Fitting a Helical Minibinder to a Glyoxalase

A surface that mixes charged and oily side chains poses a chemical problem: a binder must cover the hydrocarbon without leaving a charge stripped of water and unpaired. The site considered here, on a glyoxalase from Spirosomataceae, is such a surface, with arginines, lysines and glutamates alongside nonpolar residues. Nothing below rests on measurement; all structures and outcomes are predicted.

Target sequence: MEAIISPAEYFQNEVLRPILKSQNELLIAMFRHQISKRKTNFDNFSPEDQFIYIEQTIRKDLNFRSLLLGTIVGRLTHQQYDAYSLQEEELNRRTINMLIQRLQSQLVKRK

Starting binder, 79 residues: MKTIREQVEDLIREHFEGSGDREFYLDQIEDFEDDPEALANFATALRIQVKRNDPDDPNAAELFALADEIERIAEEELQ

Modelled complex:
Amino acid sequence: MEAIISPAEYFQNEVLRPILKSQNELLIAMFRHQISKRKTNFDNFSPEDQFIYIEQTIRKDLNFRSLLLGTIVGRLTHQQYDAYSLQEEELNRRTINMLIQRLQSQLVKRK
Amino acid sequence: MKTIREQVEDLIREHFEGSGDREFYLDQIEDFEDDPEALANFATALRIQVKRNDPDDPNAAELFALADEIERIAEEELQ
């Protein structure tokens, strides 16, 4: 039985995920700067409201979303970018999901 | 003795034996390595995600149990 790992999933796991990990502190700083610009009282939100806010902010603010994508895409080598561009729509979606999940795990605080 | 990431990976394999979701969660845990605060926060985020999804999902109880065990492992390390 063949593996069910798509080319996009392979690229996500071998290329994009390490880049996201290496950029963790920058991504947190960028999101906190966005919170400050919006004057959001994020730290006083419940964990549930923090979770929702992170997802909605990244999905709805297209300029901010593109900025975040740029920090990840900008770390690709030329050869990686060539591969990325063949599957750009799918890999953008996967990158946005990983950005949301990472920031939720980093910024949502229990109690 | 196993690292906290290895313990969490073992829990994921146990909870999702024979399931396509196993690889999805194993990939996510790789991002947190041995950071117990990140793992505890991940458990909180997982619980919130399960509550927002379909509560009648047959996997919901297993996902809550997984989150509880991850939090327990993380808290032990934070002592």

The binder meets the target with its second, third and fourth helices. Each step modifies the current lead, initially the starting design, and is judged against it. Target residues are labelled as such; all others belong to the binder.

Step 1. The R52Y variant's predicted grip on the target is looser than before. R52, on helix 3, lies against target F51 and I52. An aromatic ring might seem suited to those greasy neighbors, but the variant cannot be placed reliably on the target, so its contacts offer no explanation.

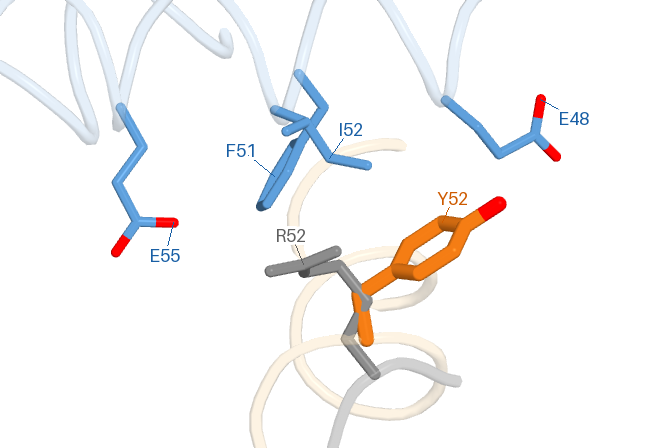
R52Y overlaid on the earlier pose near target E48, F51, I52 and E55, with the old side chain gray, the new one orange and target residues blue. In every panel, a dashed line is a polar contact in that particular model; the text counts only contacts that most of the models share.

Step 2. With D27L/A40K, binding is expected to decrease relative to the current lead. D27, on helix 2, only grazes target R17, while A40, on helix 3, rests against target R110. The variant's position is uncertain. Lysine beside arginine could be repulsive, but neither replacement is tested alone.

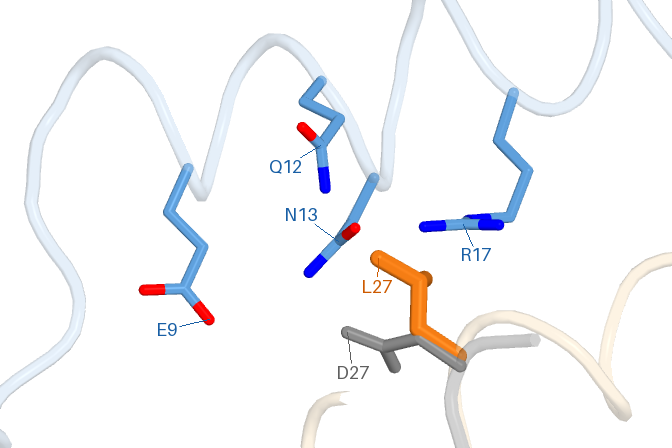
D27L overlaid on the earlier pose near target N13 and R17.

Step 3. Put simply, E33Q/N41Y is predicted to make the binder stick less tightly. E33 sits in a loop without lasting target contact, whereas N41, on helix 3, leans on target K109. No dependable binding arrangement emerges. The bulky tyrosine is the likelier culprit, since it alters an existing contact.

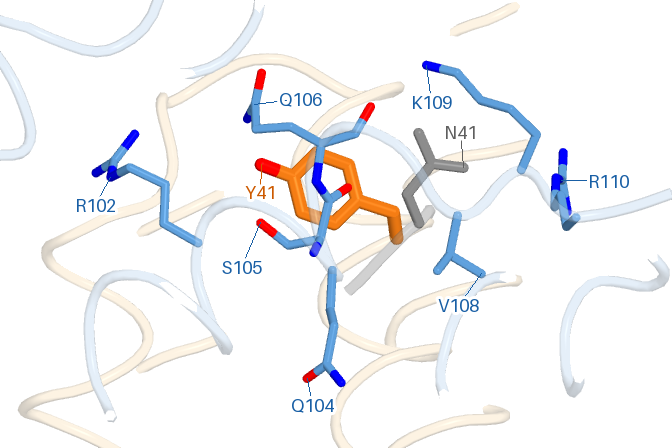
N41Y overlaid on the earlier pose near target S105, K109 and R110.

Step 4. In the computation, D31V/E33R weakens binding and leaves the binder's placement unclear. D31, on helix 2, forms a salt bridge with target R102, which valine cannot do. Arginine at loop position 33 also adds positive charge to a binder facing several basic residues. Either change could be responsible.

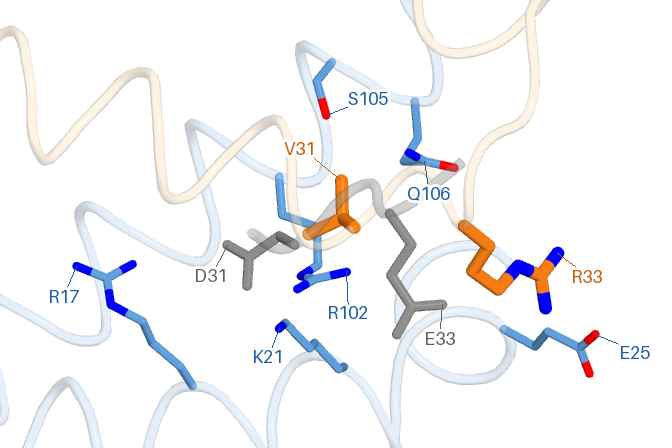
D31V/E33R with target K21, R102 and Q106.

Step 5. With R52K, the binder's modelled hold on the target loosens, and no trustworthy pose results. Lysine keeps the charge but lacks arginine's flat guanidinium group, which may cover target F51 and I52 better. Positive charge alone is evidently insufficient here.

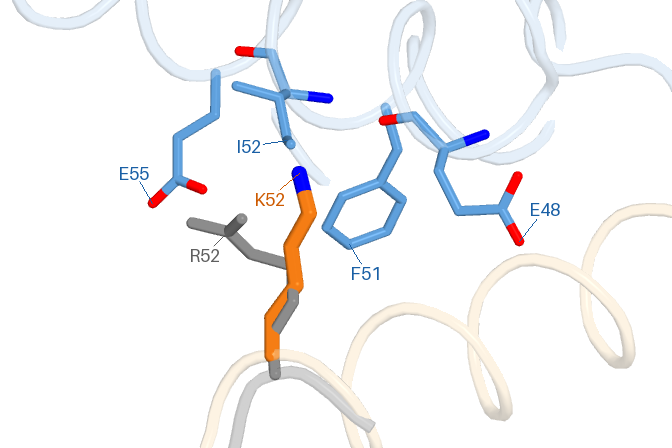
R52K overlaid on the earlier pose near target F51, I52 and E55.

Step 6. D27S/R52Y amounts to a predicted loss for binding. Serine removes the charge near target R17, and tyrosine again displaces the arginine beside target F51 and I52. The complex is poorly defined, as with R52Y alone, so the serine provides no rescue.

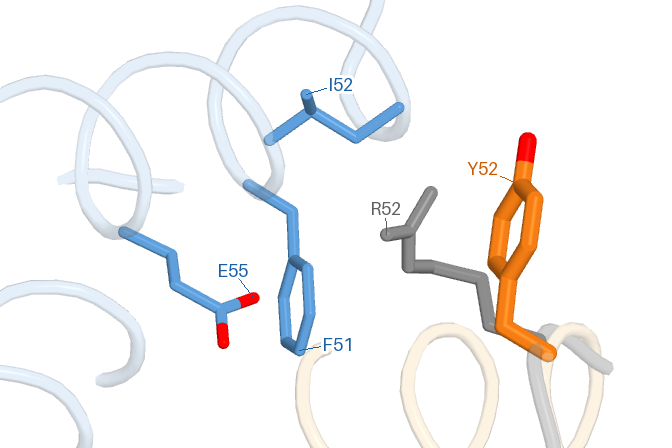
R52Y overlaid on the earlier pose near target F51, I52 and E55.

Step 7. The N41F variant's computed grip is looser than the current lead's, with no settled position on the target. This time the asparagine against target K109 is the only residue changed. Together with step 3, the result suggests that an aromatic ring is a poor substitute for this small amide.

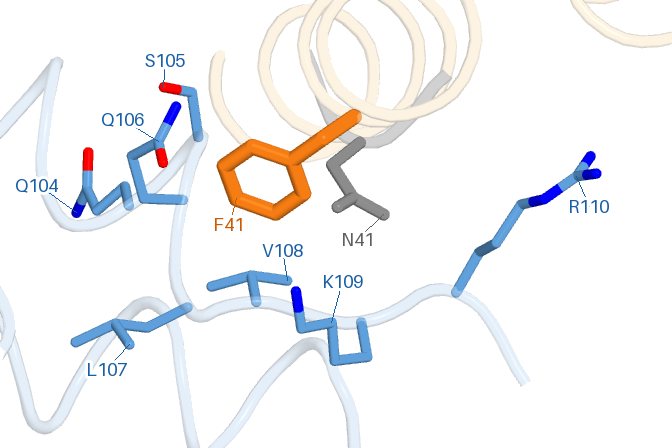
N41F overlaid on the earlier pose near target V108, K109 and R110.

Step 8. Once E33K/R52F is introduced, binding is expected to decrease. The pair reverses a loop charge away from the contacts and offers target F51 and I52 a purely nonpolar ring. The pose is too uncertain to reveal which matters, and the starting design remains the current lead.

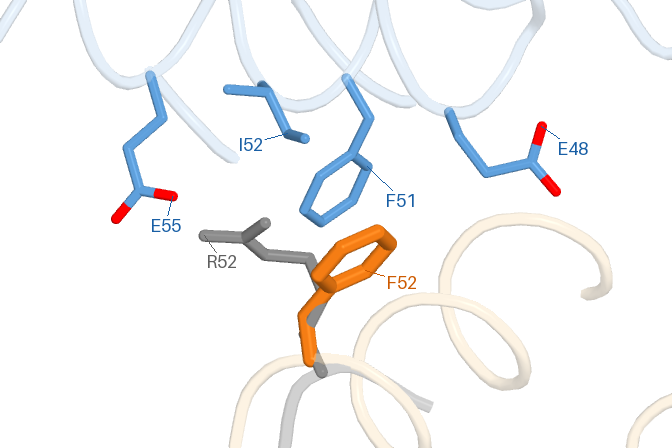
R52F overlaid on the earlier pose near target E48, F51 and I52.

Step 9. E75D is predicted to make the binder stick far more tightly. On helix 4, both the old glutamate and the new aspartate form a salt bridge with target R110, so the contacts do not explain the size of the gain. Being one methylene shorter, aspartate may hold the pairing with less flexibility. This variant becomes the current lead.

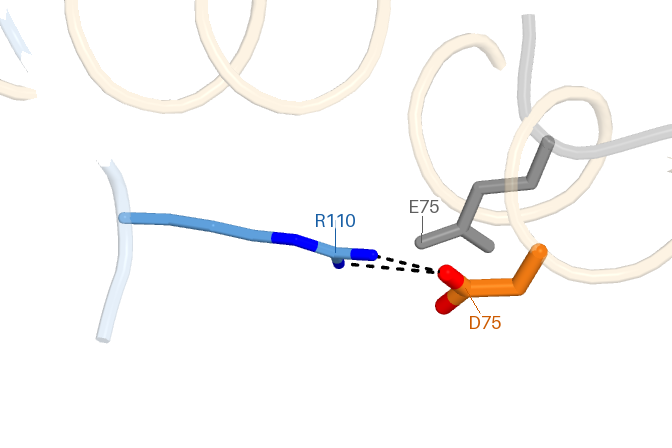
E75D with target R110.

Step 10. In the computation, E23G/I48L strengthens binding. E23, on helix 2, has no persistent contact, but the backbone of G23 hydrogen-bonds to target R17. On helix 3, leucine covers target P47, E48 and F51 as isoleucine did. F24 now reaches target M98, Q28 meets target R102, and D27 gains a backbone hydrogen bond with target K21, while T44 leaves target P47 and R52 leaves target I52. Helix 2 seems to settle closer, although neither replacement can be credited alone. Both are carried forward.

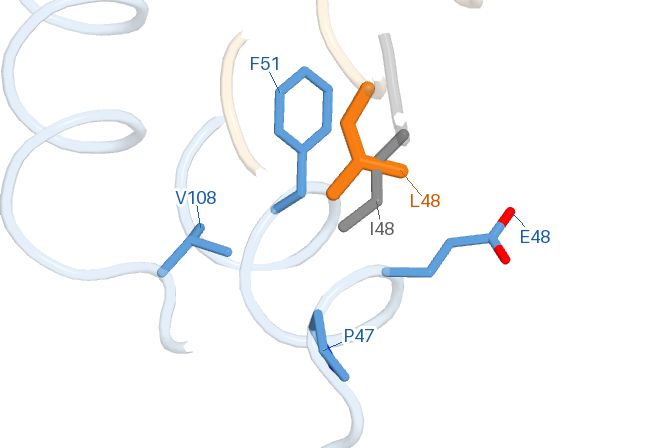
I48L with target P47, E48 and F51.

Step 11. With D75N, the predicted hold is essentially unchanged. The salt bridge to target R110 becomes a hydrogen bond, and E37 picks up a salt bridge to the same arginine, perhaps compensating. Asparagine matches aspartate in length, which hints that reach matters here. The current lead keeps D75.

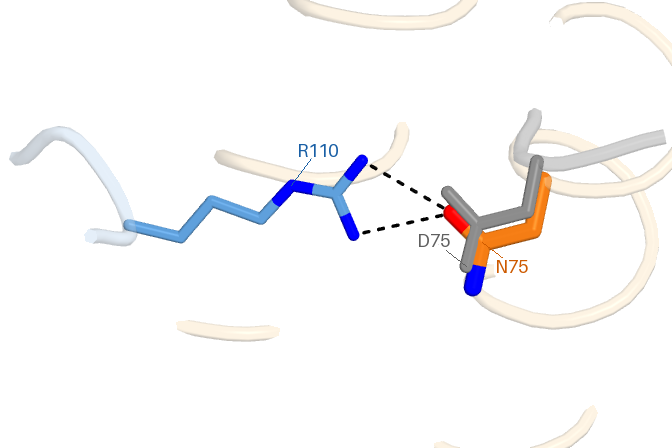
D75N with target R110.

Step 12. A40E represents a large predicted loss for binding, and the binder can no longer be positioned reliably. A40 lies against target R110, so an acid might look attractive. That arginine already has acidic partners, however, and glutamate may crowd a space suited to a methyl group. Bulk could also account for the lysine result in step 2.

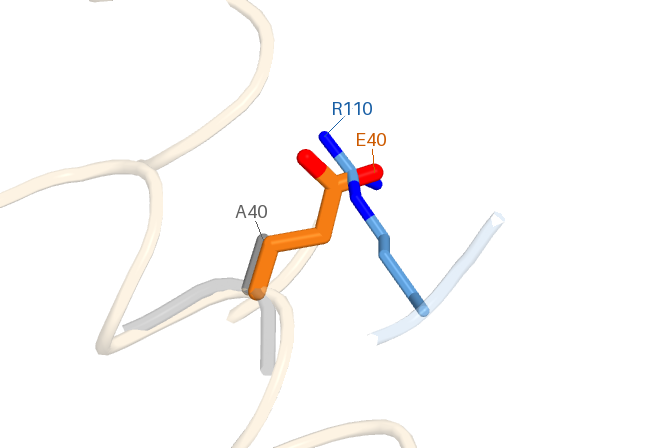
A40E overlaid on the earlier pose near target R110.

Step 13. The L48R/Q49Y variant's modelled grip is looser than before. R48 forms a salt bridge with target E48 and still touches target F51, but gives up target P47. Y49 rests on target Q101 without the glutamine's hydrogen bond to that residue's backbone or its contact with target F51. Y25 and A45 gain contacts with target Q101 and S105, respectively, while G23 and F24 lose target R17. The new interactions apparently fail to repay those surrendered.

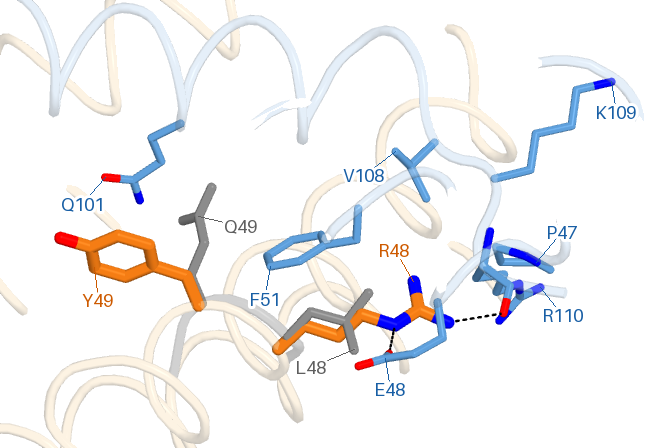
L48R/Q49Y with target P47, E48, F51 and Q101.

Step 14. With Q28M, binding is expected to increase relative to the current lead. Q28, on helix 2, touches target R102 and hydrogen-bonds to target S105. Methionine forgoes that bond and nestles against both residues, while F32 loses target Q106. Nonpolar contact, plausibly with the arginine's hydrocarbon stem, seems worth more here than the polar bond. M28 is carried forward.

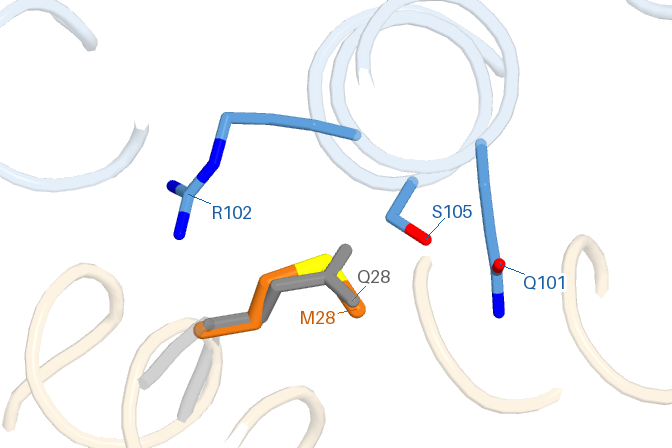
Q28M with target R102 and S105.

Step 15. N41E is predicted to make the binder stick far less tightly, with no credible pose. In the current lead, N41 touches target K109 and hydrogen-bonds to the backbone of target R110. Glutamate is longer and cannot donate a hydrogen bond. Like the aromatic replacements, it probably disrupts a fit specific to the amide, despite the positive charges nearby.

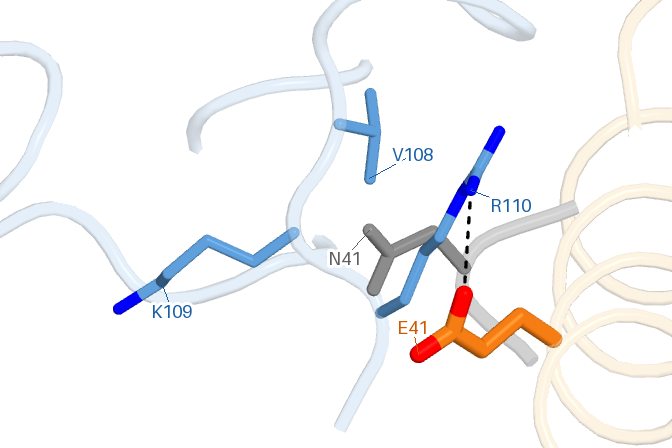
N41E with target V108, K109 and R110.

Step 16. In the computation, M28I/R52Y strengthens binding. Isoleucine keeps methionine's contacts with target R102 and S105. R52 touches target F51 and forms a salt bridge with target E55; tyrosine abandons that bridge, spreads across target E48, F51 and I52, and hydrogen-bonds to target E48. K51 gains a salt bridge to the same glutamate, and F32 shifts from target S105 to Q106. The contrast with steps 1 and 6 may reflect the intervening replacements, or I28 may supply the gain. Both replacements are kept.

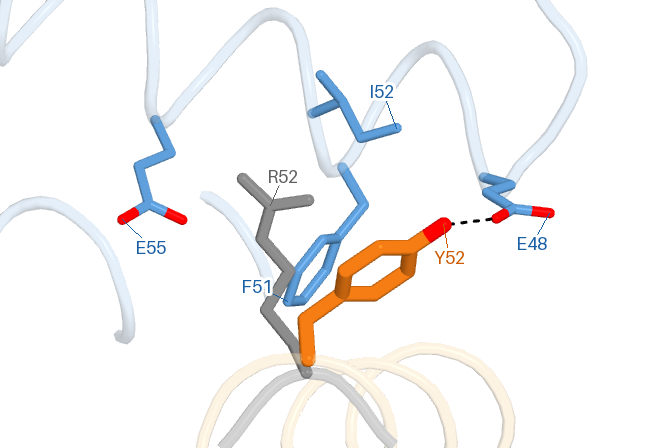
R52Y with target E48, F51, I52 and E55.

The best design overall is that of step 16, carrying E23G/Q28I/I48L/R52Y/E75D. It is predicted to bind far better than the starting design, with a confidently modelled interface.

Final sequence: MKTIREQVEDLIREHFEGSGDRGFYLDIIEDFEDDPEALANFATALRLQVKYNDPDDPNAAELFALADEIERIADEELQ

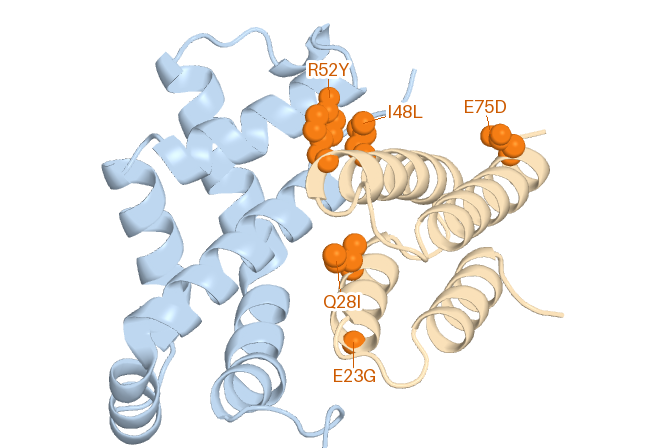
The final complex, with the target pale blue, the binder pale orange and side chains that differ from the start as orange spheres.

For this target, the predictions favor acids facing the basic residues: D27, E30 and D31 toward target R17, K21 and R102, and E71 with a short side chain at 75, aspartate or asparagine, toward target R110. They favor nonpolar coverage of target R102 by F24 and by methionine or isoleucine at 28, with G23 presenting its backbone to target R17. Around target F51, the preferred combination is leucine at 48, glutamine at 49 and tyrosine at 52, although the tyrosine appears in an improved design only alongside other replacements. Position 40 is best left as alanine and position 41 as asparagine. Avoid long charged side chains at 40, rings or glutamate at 41, and the assumption that a nearby opposite charge justifies a replacement that may not fit.